# Reading a Binder Interface, One Mutation at a Time

The target is a SnoaL-like domain protein from Bacteria.

Target sequence: MDKTDANKALVADFVRDVLRGENPDKLPEYIAGEDYIQHNVDIADGLTGLTTAFAAMAEQGVAMVYDKVFKVLGQGNFVLVLGDGEFGGKPVAFYDLFRVADGKIAEHWDIIEEIPAESEWANTNGKL

Starting binder, a 64-residue minibinder: DELKELQEEFEKLYKKDPKEAVKKFLKKARTNTRNSKNYILIFMFYLIKMEKEGSGVSFDDILD

A model of the two together, with the target as the first chain:
Amino acid sequence: MDKTDANKALVADFVRDVLRGENPDKLPEYIAGEDYIQHNVDIADGLTGLTTAFAAMAEQGVAMVYDKVFKVLGQGNFVLVLGDGEFGGKPVAFYDLFRVADGKIAEHWDIIEEIPAESEWANTNGKL
Amino acid sequence: DELKELQEEFEKLYKKDPKEAVKKFLKKARTNTRNSKNYILIFMFYLIKMEKEGSGVSFDDILD
């Protein structure tokens, strides 16, 4: 398996276990410890930044629901996940970009974009 | 618009040197500029296009 395929598999497993919540205790196994770099302005750097953010969402009742993964795309040490679900009670598209280093997720960017009601769509294909 | 202009810039750079084009745009995405979202979108478009075409430049250590 080349590095792209290995990196895609790592990130897909992270999404399943952590973002979709199937094995949340595995979070430290995926993340490059406190060297992890976060670009979501609401989340601090490092593994501690992620655990703090997840705890805050649970306490505040802000639901992040990762319903479906549409694509896991990769080129070398970068992996892009395209998915959908809910955030704050609104249907959203999730665009999550990861840099992988030494078998760990080292850096993350995201875009979360609200999906308008289907009656407002000009087509029937959807965002993803 | 600004996204369209960035897409055209990326395509011009990519024709000359694919690895350097990707590296440049990902470095811009890292720096928290006003255009950070647009640089990420351009890279996402690139990845989607390359998956569809079965092509692209492999890099194992960009920004490492």

Every structure and every binding effect described here was computed, not measured.

## Helix 3 and the C-terminal loop

The first variant carries M44I/E51F, both on the binder's helix 3. It is a much poorer predicted binder than the reference, which at this point is the starting design, so the reference stays. In the reference, M44 nestles among the target's L80, Y95 and I111, while E51 lies against the target's L73. With both mutations in place, the model no longer settles on a clear placement, so there are no new contacts to read. Isoleucine is stiffer than methionine and phenylalanine far bulkier than glutamate, so a poor fit is a reasonable inference, but the pair cannot say which mutation matters more.

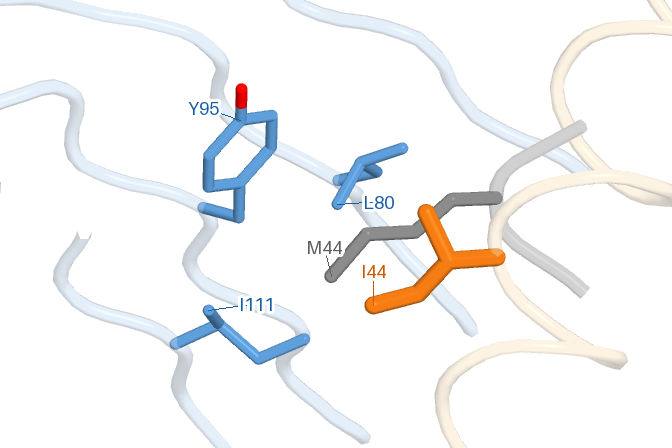
Close-up of M44I, with the old side chain in gray, the new one in orange and the target's L80, Y95 and I111 in blue. Dashes in these pictures mark polar contacts in a single prediction; only those that persist from model to model count as bonds in the text.

Next comes D60N/D64N, two acids turned into amides in the binder's C-terminal loop. This variant is a better predicted binder and becomes the new reference. D60 only rested on the target's K3; N60 hydrogen-bonds to the backbone of the target's M1 and K3 and also touches D2. D64 had a salt bridge with the target's R99 and a hydrogen bond to N77. N64 gives up the salt bridge but hydrogen-bonds to both N77 and R99, and to the backbone of V100, and it touches A101. The likely reason is that an amide can both give and take hydrogen bonds, while a carboxylate can only take them. The two mutations arrive together, so their shares are unknown.

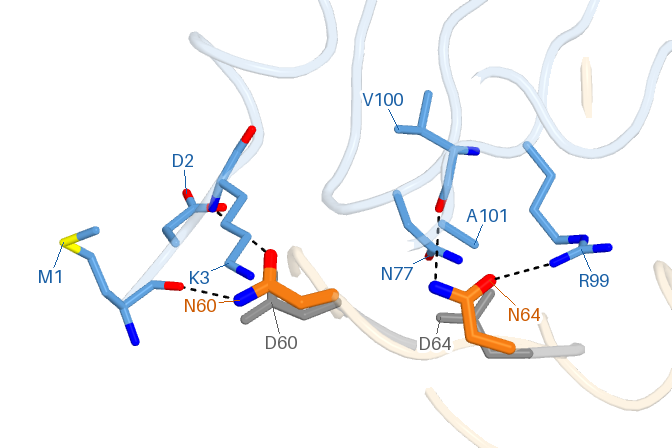
Close-up of D60N and D64N, with the target's M1, D2, K3, N77, R99, V100 and A101.

I48V trims a single carbon from a side chain on helix 3. The variant is a much poorer predicted binder, and the reference holds. I48 reaches three of the target's leucines, L73, L80 and L82; V48 keeps only L73. Other contacts shift as well: M44 loses the target's I111, and N60 no longer rests on K3. The inference is that this greasy patch needs the full size of isoleucine, since valine has the same character and is only smaller.

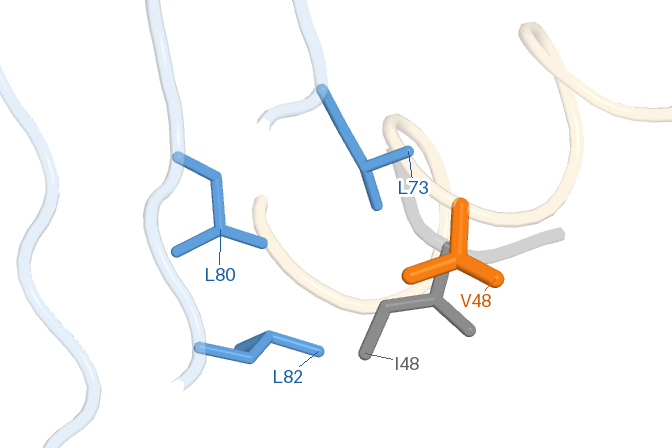
Close-up of I48V, with the target's L73, L80 and L82.

## The loop after helix 3

G56R puts a long, positively charged side chain where the loop had none. It gives a better predicted binder, and R56 is carried forward. G56 made only slight contact with the target's Q75. R56 forms salt bridges with the target's D2 and D5 and lies along T4, and the binder's M50 now rests on Q75. There is a drawback, because the target's K8 is close by and carries the same charge. Opposite charges meeting at D2 and D5 probably outweigh that.

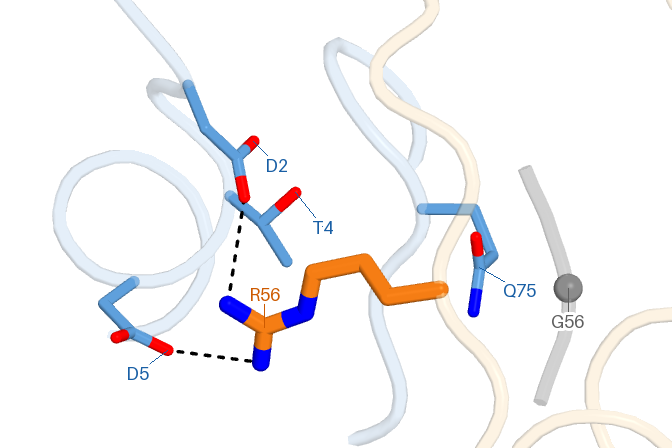
Close-up of G56R, with the target's D2, T4, D5 and Q75.

One position along, V57L enlarges a hydrophobic side chain. This variant is a poorer predicted binder, so V57 stays. The contacts do not explain why. The backbone of residue 57 hydrogen-bonds to the target's Q75 before and after, L57 adds side-chain contact with that same residue, and N60 gains a touch on D2. This is a useful caution: a longer list of contacts does not guarantee a better prediction.

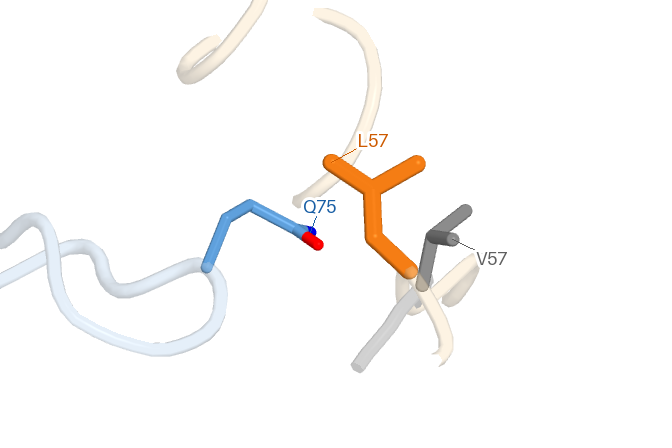
Close-up of V57L, with the target's Q75.

## The C-terminal end

Y14I/L63G joins a mutation on helix 1, away from the target, to one near the binder's C-terminus. The result is a poorer predicted binder, and neither mutation is kept. Residue 14 has no steady target contact in either form. L63 grazes the target's F78 and R99, whereas the backbone of G63 hydrogen-bonds to R99. Meanwhile, on helix 2, A29 loses its backbone hydrogen bond to the target's W109, and R30 no longer rests on H39 and E107. Glycine is more flexible than leucine, which may unsettle the chain end, but the pair leaves the cause open.

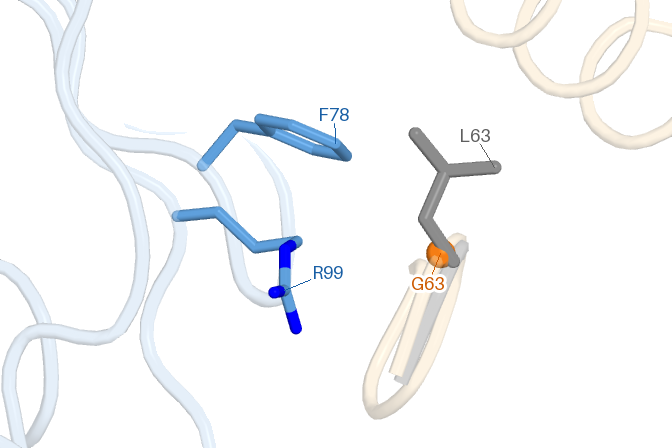
Close-up of L63G, with the target's F78 and R99.

L63E tests the same position alone, with an acid that might be hoped to pair with the target's R99. It is a much poorer predicted binder, and L63 remains. The model finds no dependable placement for this variant, so whether E63 could ever meet R99 cannot be read. A plausible inference is that a charged group is a poor neighbor for the target's hydrophobic F78.

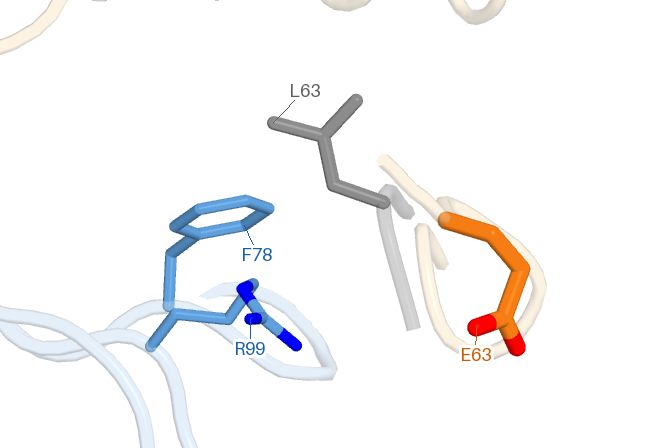
Close-up of L63E, with the target's F78 and R99.

## The middle of helix 3

I40V/L41K changes two neighbors on helix 3, one becoming smaller and the other gaining a positive charge. Together they make a better predicted binder, and both enter the reference. I40 touched the target's L97 and W109; V40 keeps W109 only. K41 still lies against the target's I111, as L41 did. Elsewhere, I48 regains the target's L80, and K37 lets go of I111. Lysine's long carbon chain can cover a hydrophobic residue much as leucine does, which may be why the charge is tolerated here. Which of the two mutations brings the gain is not known.

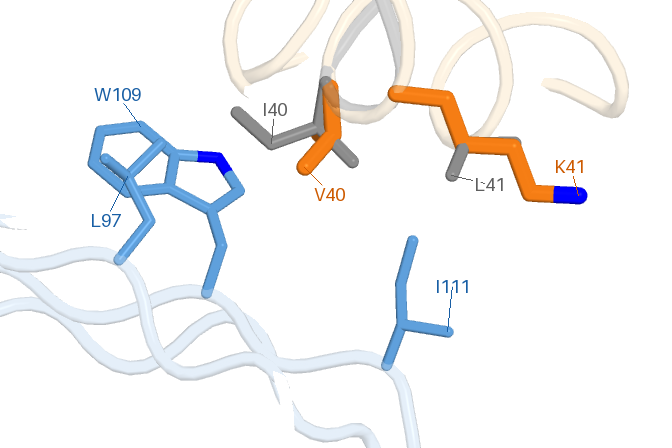
Close-up of I40V and L41K, with the target's L97, W109 and I111.

## F59 and its partners

F59L swaps an aromatic ring for a smaller, branched side chain in the C-terminal loop. The variant is a poorer predicted binder, and F59 stays. In the reference, F59 and the target's N77 are joined by a backbone-to-backbone hydrogen bond. L59 loses it and rests on Q75 instead. S58 also loses its hydrogen bond to the target's D2, and N60 its contact with K3. The inference is that the ring helps hold this loop in place, even though the bond that disappears belongs to the backbone.

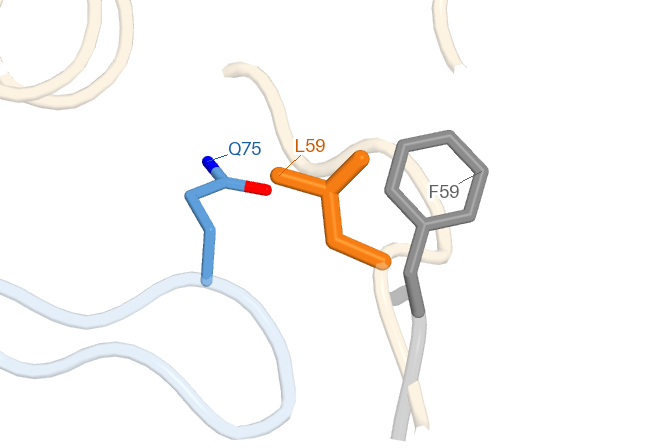
Close-up of F59L, with the target's Q75.

F59L/I62V adds a second trimmed side chain three residues on. This too is a poorer predicted binder, and the reference is unchanged. V62 does what I62 did: its backbone hydrogen-bonds to the target's N77 and its side chain covers F78. L59 now touches both Q75 and F78 but again lacks the bond to N77, and S58 again loses D2. Since F59L alone already costs binding in the predictions, it may account for the result; I62V at least does not rescue it.

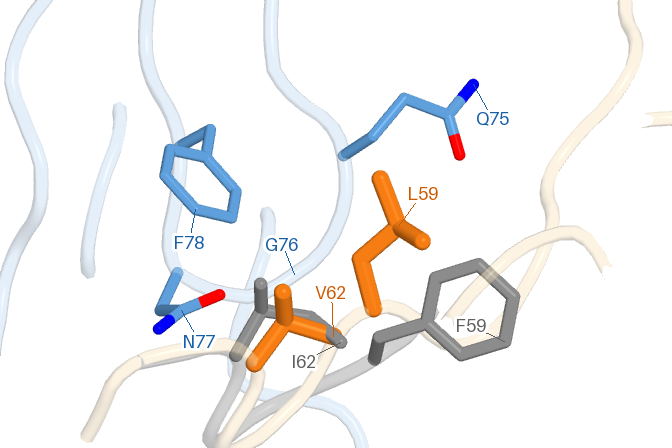
Close-up of F59L and I62V, with the target's Q75, G76, N77 and F78.

M50W/F59L pairs the same loop mutation with a large aromatic at the end of helix 3. It is a poorer predicted binder and is set aside. M50 rests on the target's Q75, while W50 only skims it, so the extra size buys no contact there. K37 gains a salt bridge with the target's D110, but R56 loses its salt bridge with D5, and N60 its hydrogen bond to the backbone of M1. With F59L present, the effect of M50W cannot be separated.

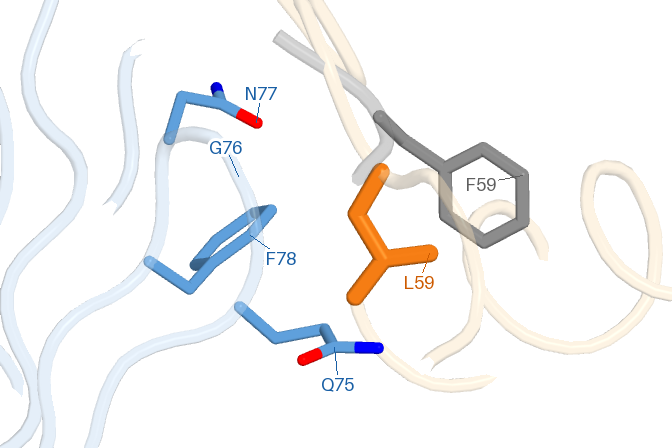
Close-up of F59L, from the variant that also carries M50W, with the target's Q75, G76, N77 and F78.

F43L/F59L replaces two phenylalanines, one on helix 3 and one in the loop. It is a much poorer predicted binder, a larger drop than F59L gives alone, and the reference holds. F43 covers the target's F78 and L97; L43 has only slight contact with L97. L59 makes just faint contact around Q75, G76 and N77. E51 does gain a salt bridge with the target's K8. The inference is that F43's broad aromatic side chain matters against F78 and L97, though F43L is not tested by itself.

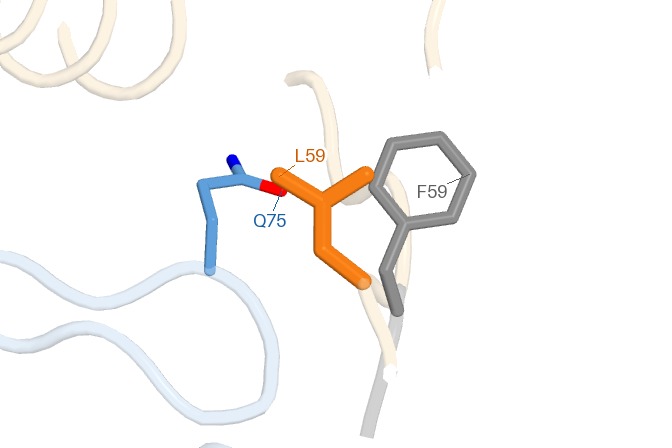
Close-up of F59L, from the variant that also carries F43L, with the target's Q75.

## Helix 2 and helix 1

A29W/R30Y places two large aromatics side by side on helix 2. This variant is a much poorer predicted binder, and A29 and R30 stay. In the reference, A29's backbone hydrogen-bonds to the target's W109. R30 forms a salt bridge with E107 and rests on H39, despite sitting near the like-charged R99. The model gives no reliable arrangement for the variant. Tyrosine cannot replace arginine's positive charge beside E107, and tryptophan is much larger than alanine; either could be to blame.

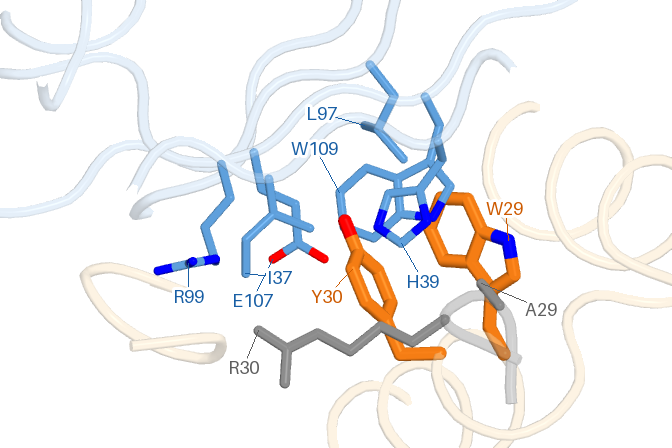
Close-up of A29W and R30Y, with the variant laid onto the earlier design's pose and the target's I37, H39, L97, R99, E107 and W109.

E8K reverses a charge on helix 1. As a predicted binder it is about the same as the reference, and it is not carried forward. Neither E8 nor K8 of the binder has a steady contact with the target, which fits the lack of effect.

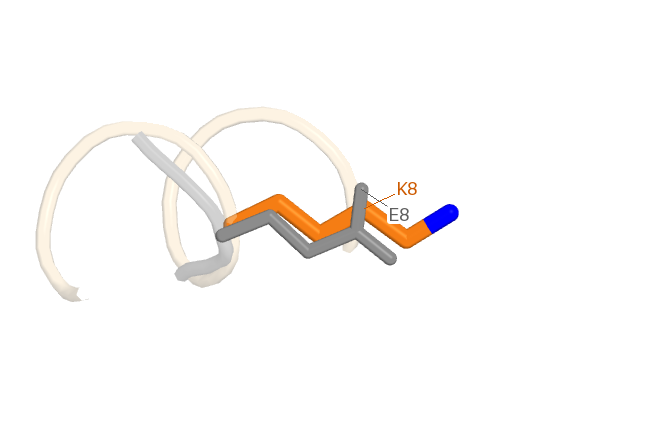
Close-up of E8K, where no target residue is close enough to be drawn.

## Pairs across helix and loop

L26I/N60E combines a subtle change of shape on helix 2 with an acid in the loop. It is a much poorer predicted binder, so L26 and N60 remain. I26 still covers the target's F78 and adds W109, so its contacts show no loss. E60 keeps only K3, giving up the hydrogen bonds to the backbone of M1 and K3 and the contact with D2. S58 loses its hydrogen bond to D2 too. Placing a negative charge near the target's acidic D2 is a likely problem, but L26I cannot be cleared.

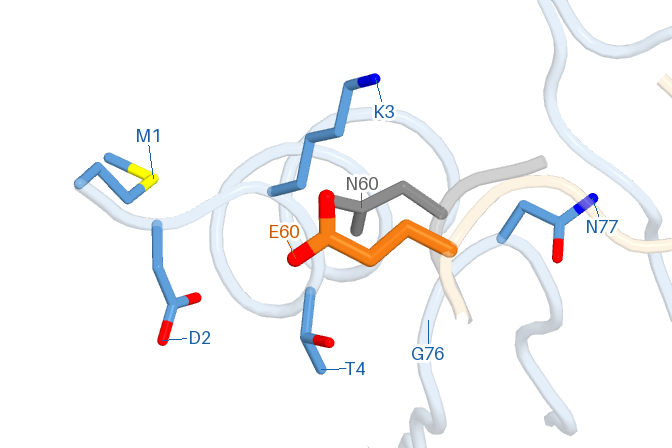
Close-up of N60E, with the target's M1, D2, K3, T4, G76 and N77.

F43L/S58H returns to helix 3 and adds a larger, ring-bearing side chain in the loop. The variant is a much poorer predicted binder, and neither mutation is adopted. L43 has no steady target contact at all. H58 still rests on the target's D2 but loses the hydrogen bond that S58 made. The damage reaches the neighbors, as F59 loses its backbone bond to N77 and N60 its bonds to the backbone of M1 and K3. Leucine's smaller side chain again seems unable to fill F43's place, though S58H may contribute.

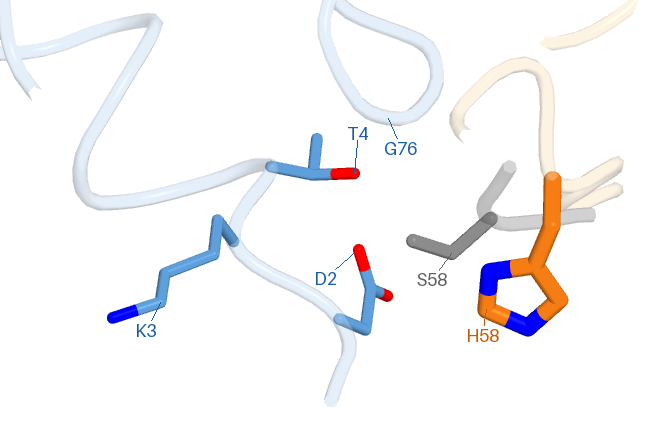
Close-up of S58H, with the target's D2, K3, T4 and G76.

R56P/N60D changes two loop positions that face the target's N-terminal end. It is a poorer predicted binder, and the reference stands. P56 has no steady contact, so the salt bridges with D2 and D5 are gone. D60 rests on K3 but lacks N60's hydrogen bonds to the target's backbone. S55 now bonds to Q75 through its side chain rather than its backbone. Losing a positive charge opposite two acids is a sufficient explanation, though N60D may add to it.

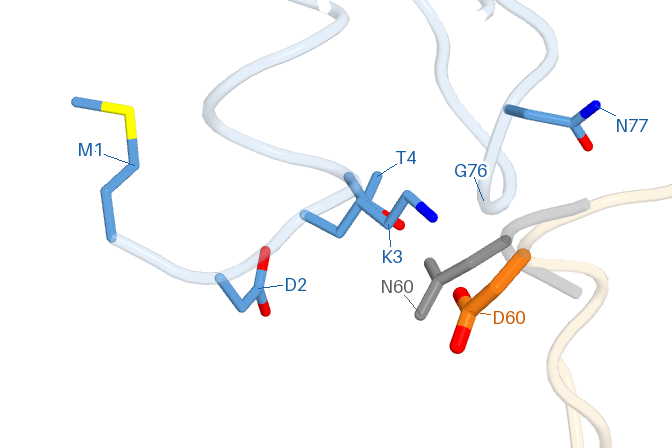
Close-up of N60D, with the target's M1, D2, K3, T4, G76 and N77.

## The final design

The best design overall is the reference that emerged from I40V/L41K. It carries D60N, D64N, G56R, I40V and L41K, and it is a much better predicted binder than the starting design.

Final sequence: DELKELQEEFEKLYKKDPKEAVKKFLKKARTNTRNSKNYVKIFMFYLIKMEKEGSRVSFNDILN

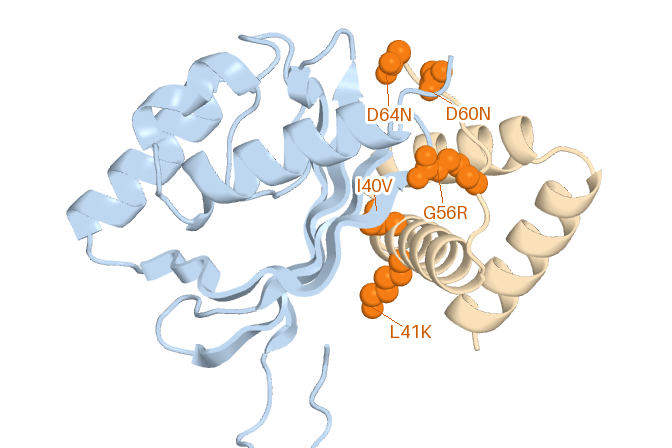
The whole final complex, with the target in pale blue, the binder in pale orange and the side chains that differ from the start as orange spheres.

## What this target wants from a binder

The predictions favor a helix that presents a well-filled hydrophobic face to the target's L73, L80, L82, Y95, L97, W109 and I111. Position 48 needs isoleucine's full size, as valine alone costs a great deal. Position 43 appears to need phenylalanine, since both pairs containing F43L fall far. Position 40 accepts valine and position 41 accepts lysine, at least together. M44 is best left alone, although its only test was shared with E51F.

On helix 2, the predictions favor keeping a small residue at 29 and a positive charge at 30, facing E107. That advice rests on a single paired variant.

The loop calls for polar precision. Arginine at 56 suits the acidic D2 and D5. Asparagine at 60 suits the backbone of M1 and K3, and every variant that puts an acid there does worse, though always alongside another mutation. Asparagine at 64 serves N77, R99 and V100, again judged only as part of a pair. Phenylalanine at 59 and valine at 57 are worth keeping, as each single swap to leucine lowers the prediction.

What to avoid is an acid at 63, beside F78, and bulk added simply to gain contact. Residues that never meet the target, such as E8, offer little leverage.